Engineer: We have a GreA/GreB family elongation factor from a Bacteroidales bacterium, possibly one domain of it. Target sequence: MSRGFVKEGDQEEVPMLTPRAYLPAGVENFVTSTGMQALKDEREALLTERKQYEGVDNNDARVNNNYLTAKLQQLEERIRTARVLDYDPQRQHDVAFGAVIQYKNLNNGQVAEYRIVGVDEANIMQGRISFISPLSKVLMNKKVGDVVTFNTPNGEVKMEILSIQ
The binder is an 89-residue minibinder. Starting sequence: SPKRAKELYKKFEKIAKEEGAPKKLLKFLRKLRKQVKDKDARKVLEDIEKVLEEEKKKMKKRGEKKMKNPYVVKDVLDAFNSFLTTPLV

In silico complex, binder last:
């Protein structure tokens, strides 16, 4: 069931914002240790931003304060439910949460590198994919040298795992 | 694919800085949503669209040509990044 959106007449009471990164019901909120610190840093930044609107008597300040309060509520739930889990390459050798995987696309010979991280840490431009993504799922539990098939809208991509760190 | 995802993010980010951004972004997202079958992924795109519809209304009421609220801009960009990094592509 989708979340309801604030109707036009309710804007001042409940700010409209997007939900945080999708985490399916029943799925643990795994985060890396760096990701947990990033959530805490985000909390400090939002608190600092909200403080600048305290005691400011105008509509824009009230709207921004309510917006930041709503964002903080979403964030606090993520921090509360976070379970910190790091990859230990000294003890782990298979692809798992927190690992950095380098693979070769056998269709075109190109090498790619991604880290498997929590949903709030994912950033495609910085090479971080969430552990719930299809790419993460096909890589999970694989070993160096394994060849896996990843289905895309443009066809199958065969990938050879080159390194796991 | 991650390469396609990076291309989509860069295009979305560029449009977000332009005049008439909410209308252009809505067109972009609606076209993209037609290519997405996953129910949860489609819902994420719908949520972004609703925020952009509201921003469009506010900009029209205020006579603004660009998206000026930095919290809304960041929220929309972060949500689109989240869409791109989920099991949707």
């Amino acid at each position: 069931m989708s979340r309801g959106f604030v109707k036009e007449g309710d804007q001042e009471e409940v700010p409209m914002l997007t939900p945080r990164a999708y985490l399916p019901a029943g799925v643990e909120n795994f985060v890396t240790s760096t990701g947990m610190q990033a959530l805490k840093d985000e909390r400090e930044a939002l608190l600092t931003e909200r403080k600048q609107y305290e005691g400011v008597d105008n509509n824009d300040a009230r709207v921004n304060n309510n917006y930041l309060t709503a964002k903080l509520q979403q964030l606090e739930e993520r921090i509360r439910t976070a379970r910190v889990l790091d990859y230990d390459p000294q003890r782990q050798h298979d692809v798992a949460f927190g690992a950095v995987i380098q693979y070769k696309n056998l269709n075109n010979g190109q090498v790619a590198e991604y880290r498997i991280v929590g949903v709030d840490e994912a950033n495609i431009m910085q090479g971080r994919i969430s552990f719930i993504s299809p790419l993460s799922k096909v890589l999970m539990n694989k070993k160096v040298g394994d060849v896996v098939t990843f289905n895309t809208p443009n066809g199958e991509v065969k990938m050879e795992i080159l390194s796991i760190q | 694919s991650p390469k396609r995802a990076k291309e989509l993010y860069k295009k979305f980010e560029k449009i977000a800085k332009e005049e008439g951004a909410p209308k252009k972004l809505l067109k972009f997202l609606r076209k993209l949503r037609k290519q997405v079958k996953d129910k949860d992924a489609r819902k994420v795109l719908e949520d972004i669209e609703k925020v952009l519809e509201e921003e469009k209304k506010k900009m029209k009421k205020r006579g603004e040509k660009k998206m000026k609220n930095p919290y809304v801009v960041k929220d929309v960009l972060d949500a689109f990044n989240s869409f791109l990094t989920t099991p949707l592509v």
Where does the binder sit?

Analyst: On a mixed surface. Helices 1, 3 and 4 of the binder face the target's loops around M16 to Y22 and A122 to M125, its helical residues E49, Y67, L68 and K71, and strand residue Y114. The structures are models, and every shift in binding is a computed forecast, not a measurement.

Engineer: The first substitution is V72→K, on helix 4. What does V72 do?

Analyst: It only grazes the target's Y67. The substitution is predicted to be harmless, with no real gain, so the starting design remains the incumbent. In the model K72 rests more firmly on Y67, probably because lysine's long carbon chain can lie against an aromatic ring. Small contacts elsewhere come and go, including the loss of P2's contact with the target's L135.

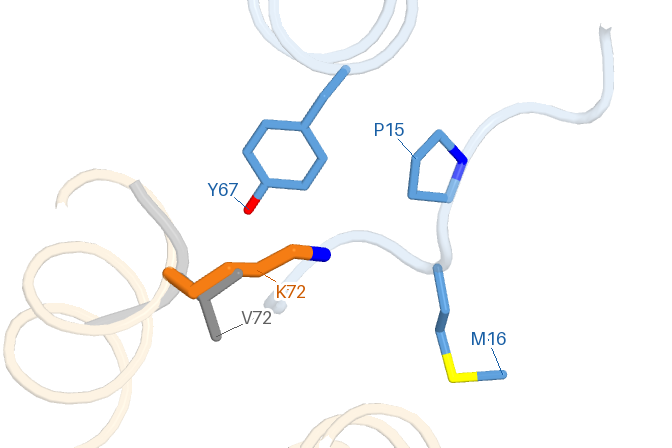
V72→K near the target's P15, M16 and Y67, with the old side chain in gray, the new one in orange and the target's residues in blue. Here and below, any dashes link polar atoms that lie close in one sampled model; a bond that most other predictions lack is treated as absent in the text.

Engineer: Next, two substitutions on helix 3: D40→F and V51→I.

Analyst: D40 hydrogen-bonds to the target's Y22 and lies against it, while V51 touches M16, L17 and T18. The pair is inferior to the incumbent by the score, so it is dropped. F40 still meets Y22, but its side chain cannot hydrogen-bond, which may be part of the cost. I51 keeps only M16, and D75 loses its contact with T18. The two effects can't be separated.

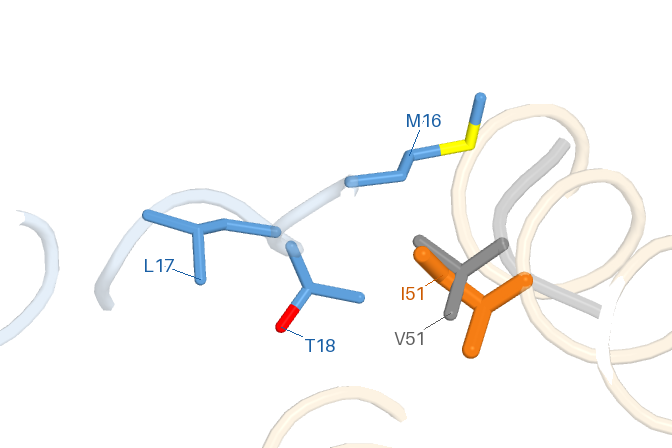
V51→I beside the target's M16, L17 and T18.

Engineer: K43→S and D47→Y, also on helix 3?

Analyst: K43 has no lasting contact with the target; D47 sits against its P19. Together the substitutions are predicted to destabilize the complex, and the incumbent stays. The model doesn't settle on a reliable placement for this design, so there are no new contacts to interpret and no sound way to say which change does the damage.

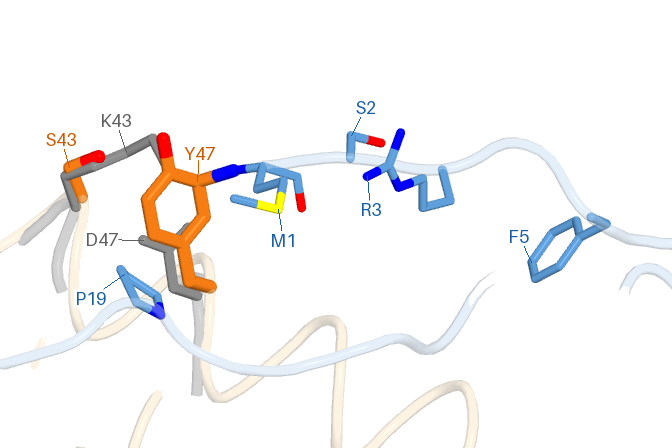
D47→Y and K43→S, with the target's M1, S2, R3, F5 and P19.

Engineer: Now a single substitution on helix 4, D75→H. What is at stake?

Analyst: A good deal of contact. D75 forms a salt bridge with the target's K71 and hydrogen bonds to Y67 and T18, including T18's backbone. With histidine there, the modelled interface deteriorates badly, and the incumbent is kept. The binding pose itself becomes unreliable. One likely reason is that a bulkier ring suits this spot poorly where a compact acid fits.

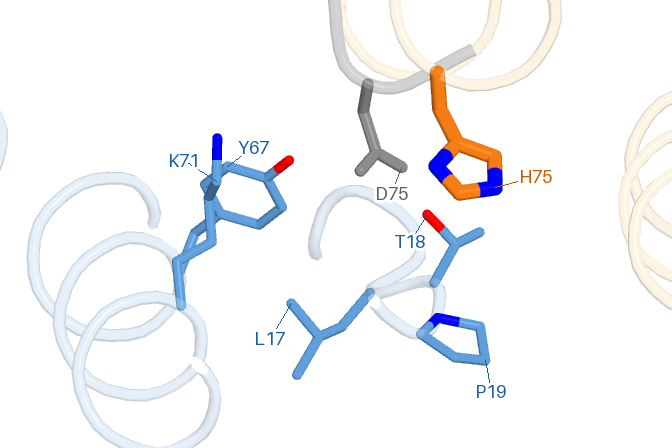
D75→H among the target's L17, T18, P19, Y67 and K71.

Engineer: I48→L on helix 3, together with Y71→M on helix 4?

Analyst: I48 makes a slight contact with T18. Y71 is much busier: it hydrogen-bonds to the target's E49 and Y53, and also touches N64, Y67 and L68. Even so, the predicted change is close to nil, and the incumbent holds. M71 keeps only Y67 and L68, and L48 brushes P19. Perhaps a nonpolar side chain against Y67 and L68 makes up for the lost hydrogen bonds, though the paired substitution blurs that reading.

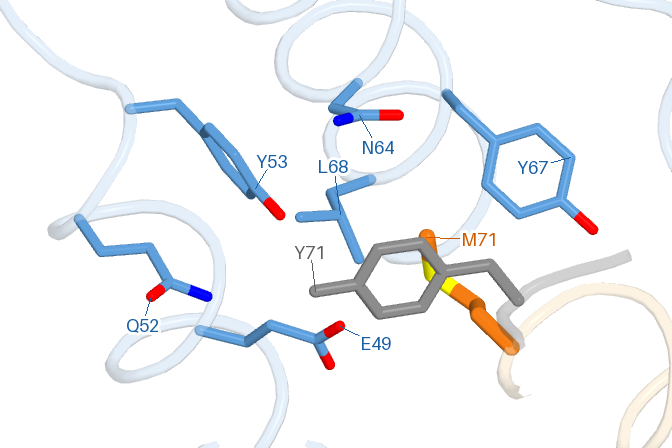
Y71→M, with the target's E49, Q52, Y53, N64, Y67 and L68.

Engineer: Then K43→R with K50→E, both on helix 3.

Analyst: K43 reaches nothing steadily, and K50 makes only a faint contact with the target's M16. This design comes out level with the incumbent, which is retained. The contacts hardly move: R43 still has no steady partner and E50 still skims M16. M16 is uncharged, so reversing the charge beside it may matter little.

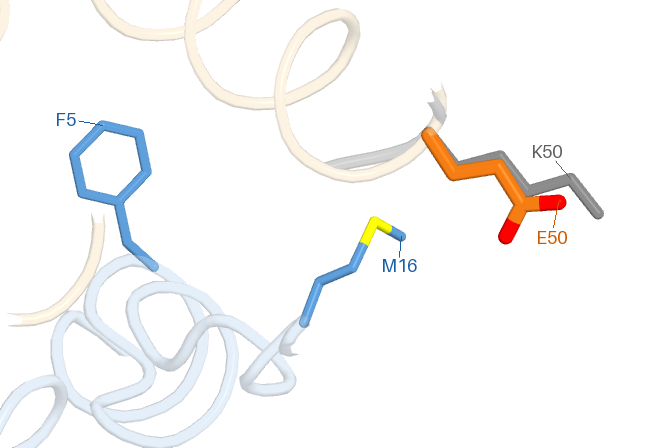
K50→E near the target's F5 and M16.

Engineer: Y71 again, this time Y71→W, along with N81→F. Both are on helix 4.

Analyst: Y71 has the contacts already described, and N81 hydrogen-bonds to the target's backbone at A122 and I124. The double substitution is predicted to be harmful, so neither change is carried forward. The model gives no dependable pose, and new contacts can't be read. Phenylalanine's side chain can't replace the hydrogen bonds of N81, which may contribute, but the share due to W71 is unknown.

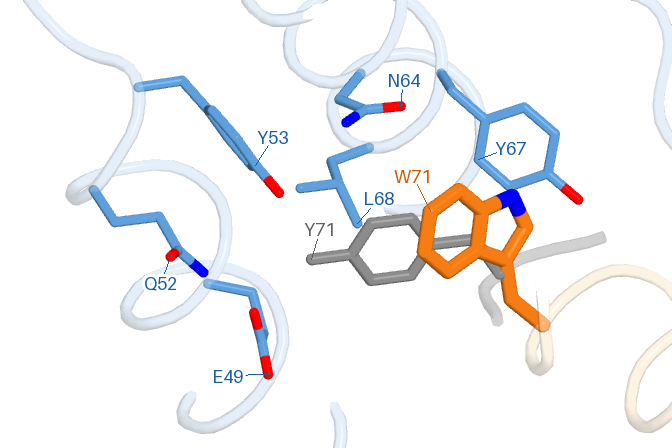
Y71→W laid onto the earlier design's pose, with the target's E49, Q52, Y53, N64, Y67 and L68.

Engineer: A third substitution at that position, Y71→H, comes with K3→E on helix 1.

Analyst: K3 starts with no steady contact; Y71 still has its full set. The pair is predicted to stabilize the complex, and this design becomes the incumbent. H71 keeps a hydrogen bond to the target's E49 and a contact with Y67, while E3 lightly meets Y114. The polar ring of histidine may suit the acidic E49, even with fewer contacts overall. Credit still has to be shared with K3→E.

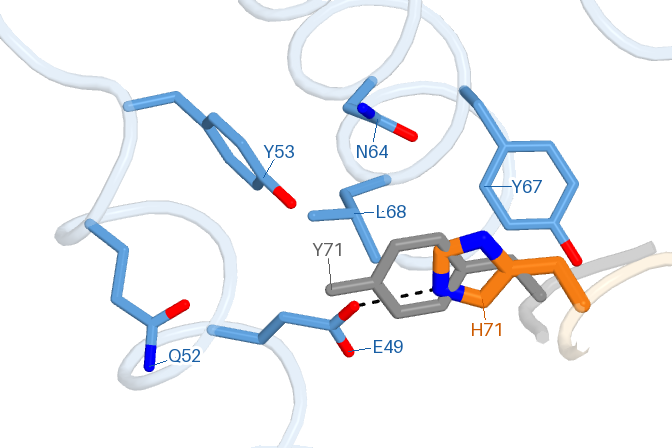
Y71→H, with the target's E49, Q52, Y53, N64, Y67 and L68.

Engineer: So E3 and H71 are carried forward. On that background, K58→R on helix 3?

Analyst: K58 has no steady contact with the target. Arginine here is predicted to be neutral, and the incumbent is unchanged. R58 just reaches the target's P15. Both side chains are long and positively charged, so a small difference is unsurprising.

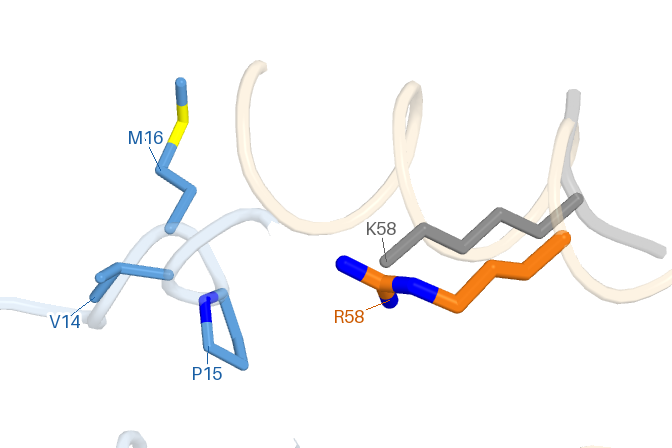
K58→R by the target's V14, P15 and M16.

Engineer: D40→N and K50→A, on helix 3?

Analyst: D40 holds its hydrogen bond and contact with the target's Y22, and K50 grazes M16. By the score this design is neither superior nor inferior to any meaningful degree, so the incumbent remains. N40 preserves both interactions with Y22, which suggests that a polar side chain able to hydrogen-bond is enough there, with or without the charge. A50 makes faint contact with F5 and M16.

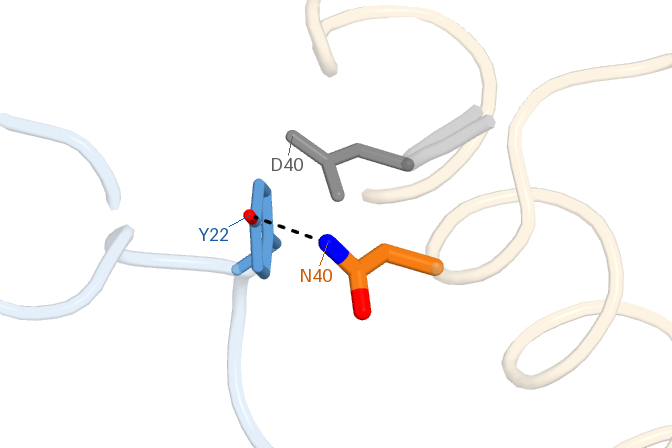
D40→N facing the target's Y22.

Engineer: Now the start of helix 1: P2→E, with L88→M near the end of helix 4.

Analyst: P2 lies against the target's Y114 and L135, while L88 has no steady contact. The modelled interface deteriorates sharply, and the incumbent stays. Yet E2 still touches both Y114 and L135, and M88 still touches nothing steadily, so the contact list alone doesn't explain the drop. A charged side chain against nonpolar L135 is one plausible cost.

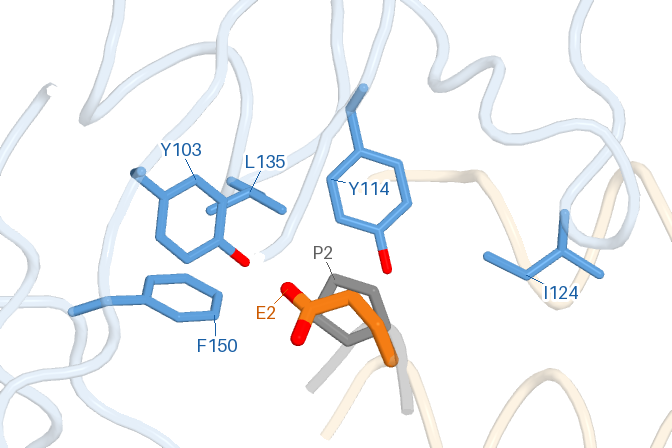
P2→E, with the target's Y103, Y114, I124, L135 and F150.

Engineer: And P2→S by itself?

Analyst: The same proline contacts, Y114 and L135, are at risk. The substitution is predicted to be strongly harmful and is not kept. S2 gains a hydrogen bond to the target's Y114 but loses L135. Serine is small and polar, so the likely price is lost nonpolar contact. Since nothing else changes, this loss belongs to position 2.

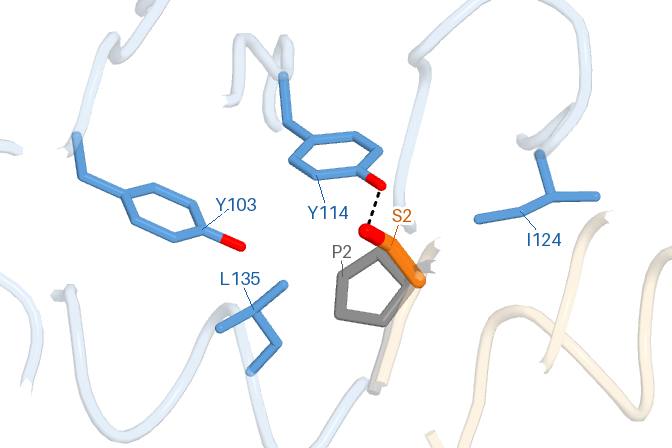
P2→S, with the target's Y103, Y114, I124 and L135.

Engineer: Two on helix 3 next: A41→G and E54→D.

Analyst: Neither old residue has a steady contact with the target in the incumbent. Together they are predicted to be helpful, and the design takes over as the incumbent. D54 now rests against the target's M16; G41 still touches nothing. That hints at a contribution from position 54, where the negative charge is kept on a shorter side chain, but the two substitutions are never tested apart.

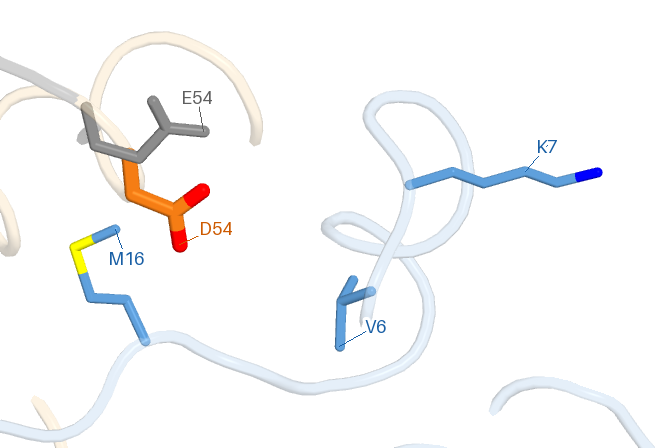
E54→D near the target's V6, K7 and M16.

Engineer: With G41 and D54 in place, P2→L comes with V76→R on helix 4.

Analyst: P2 touches Y114 and L135 as before, and V76 brushes the target's T18. The pair is predicted to weaken binding, so the incumbent survives. L2 retains both of its predecessor's contacts, and R76 adds a hydrogen bond to T18. The visible contacts therefore don't account for the loss, and it can't be pinned on either substitution.

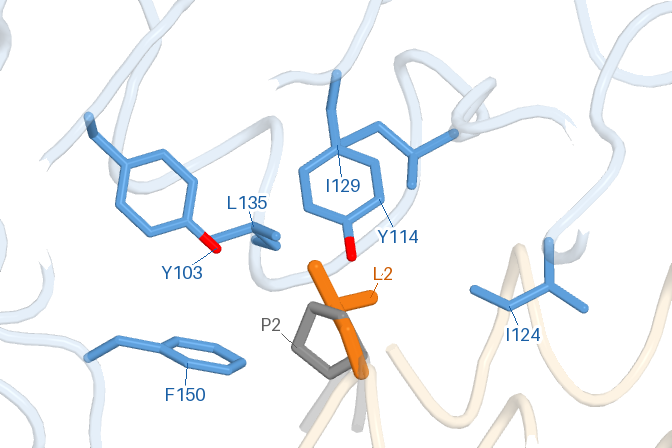
P2→L, with the target's Y103, Y114, I124, I129, L135 and F150.

Engineer: A5→R on helix 1, plus V76→T on helix 4?

Analyst: A5 makes a slight contact with the target's I124, and V76 a slight one with T18. The result is far inferior to the incumbent, which is kept. Both new residues keep the same light contacts, so the model shows little outward sign of trouble. Putting a large, charged arginine beside nonpolar I124 is a reasonable suspect, though not an isolated one.

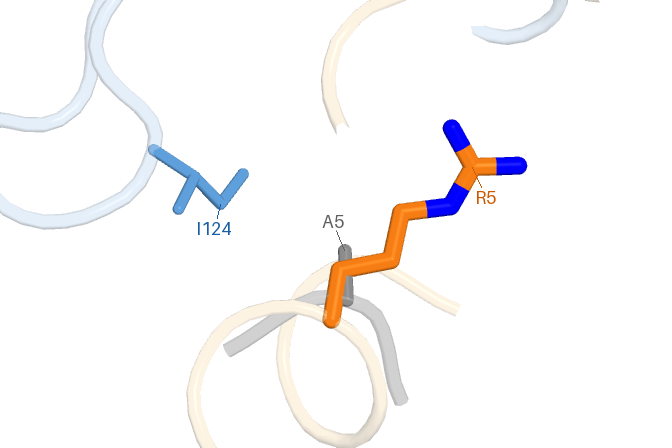
A5→R beside the target's I124.

Engineer: K58→R returns, now with D75→G.

Analyst: In this incumbent K58 lightly touches the target's P15 and M16. D75 contacts T18, hydrogen-bonds to Y67 and pairs with K71. The combination is predicted to make little difference, and the incumbent stands. R58 now meets E13 and P15 and hydrogen-bonds to the backbone of V14, while G75 barely reaches T18. The new arginine contacts may offset those lost at 75, where glycine at least adds no bulk.

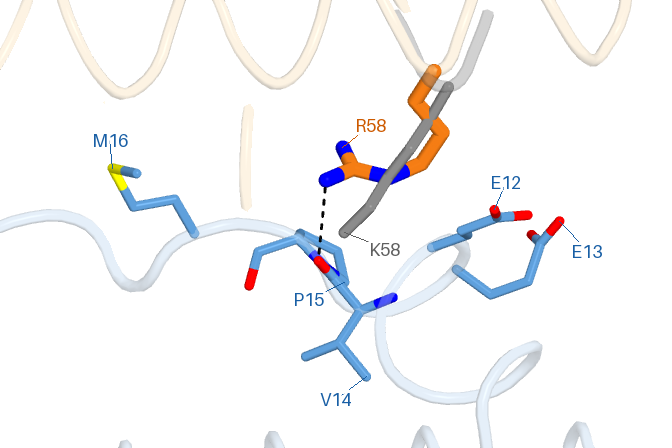
K58→R, with the target's E12, E13, V14, P15 and M16.

Engineer: K57→Y on helix 3, with D75→F?

Analyst: K57 has no steady contact, and D75 has the three partners just described. This design is predicted to destabilize the complex severely, and both substitutions are discarded. F75 keeps T18 but loses the hydrogen bond to Y67 and the salt bridge to K71; Y57 finds no steady partner. A large nonpolar ring can't stand in for the acid, which is a likely cause, with Y57 as a possible accomplice.

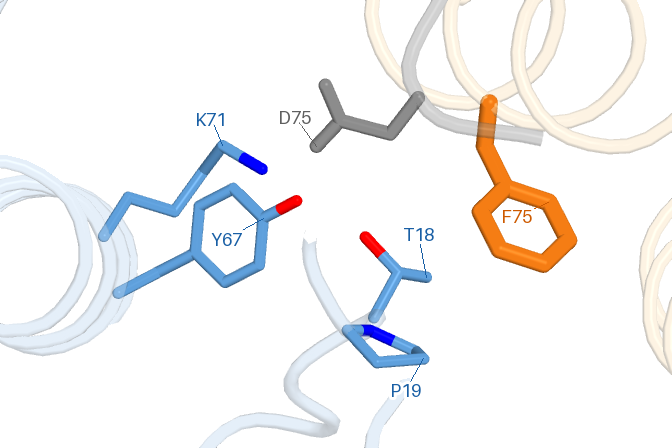
D75→F, with the target's T18, P19, Y67 and K71.

Engineer: P87→F, alone, near the end of helix 4?

Analyst: P87 sits against the target's I132 and P134. The modelled interface improves by a wide margin, and F87 enters the incumbent. The new side chain leaves those two residues and lies against Y22, where its larger aromatic ring probably offers more surface to another aromatic. Y9 also gains I124, and V89 gains I129. As the only substitution, P87→F earns the credit.

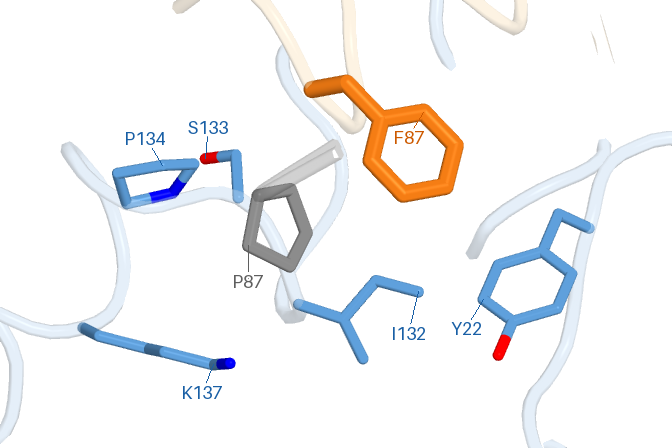
P87→F, with the target's Y22, I132, S133, P134 and K137.

Engineer: Which design ends up best?

Analyst: That last one, carrying K3→E, Y71→H, A41→G, E54→D and P87→F. It is predicted to be far superior to the starting design, with a confidently modelled interface. Whether it binds in reality remains unknown. Final sequence: SPERAKELYKKFEKIAKEEGAPKKLLKFLRKLRKQVKDKDGRKVLEDIEKVLEDEKKKMKKRGEKKMKNPHVVKDVLDAFNSFLTTFLV

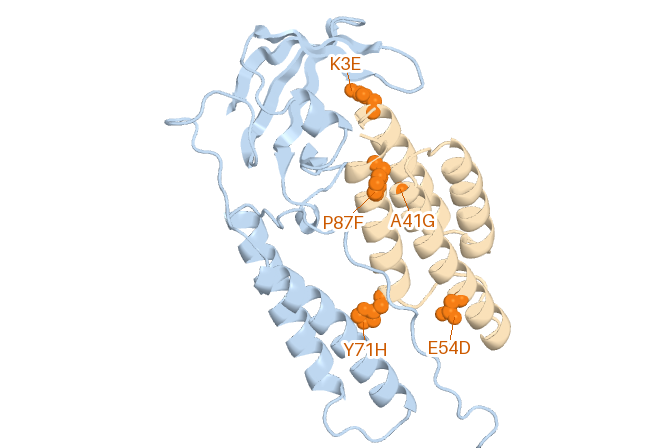
The whole final complex, with the target in pale blue, the binder in pale orange and the side chains that differ from the start as orange spheres.

Engineer: What does this target want from a binder?

Analyst: The predictions favor these choices:

At position 87, use a large aromatic to cover the target's Y22; this is the clearest gain. At position 40, keep a polar side chain that hydrogen-bonds to Y22. D and N both serve, while F, tested with V51→I, does worse.

At position 2, keep proline against Y114 and L135. Serine alone is strongly harmful, and E and L also lose, though each has a partner substitution.

At position 75, keep the compact acid that pairs with K71 and Y67, and avoid rings. H fails alone and F fails in a pair; G is tolerated only alongside K58→R.

At position 71, histidine facing E49 and Y67 belongs to an improved design, but shares credit with K3→E. M is tolerated in a pair, and W appears in a losing one.

At position 54, a short acid near M16 looks favorable, with A41→G sharing the credit. At position 5, a small residue beside I124 seems safer than arginine, with V76→T clouding that test. Keep N81 too, for its hydrogen bonds to the backbone of A122 and I124; its only replacement, F, loses alongside W71.

Positions 43, 50, 58 and 72 look permissive in the changes tried, apart from K43→S, which loses together with D47→Y. Overall, the predictions favor nonpolar contact at Y114 and L135, aromatic cover on Y22, and well-placed polar groups near K71, Y67 and E49.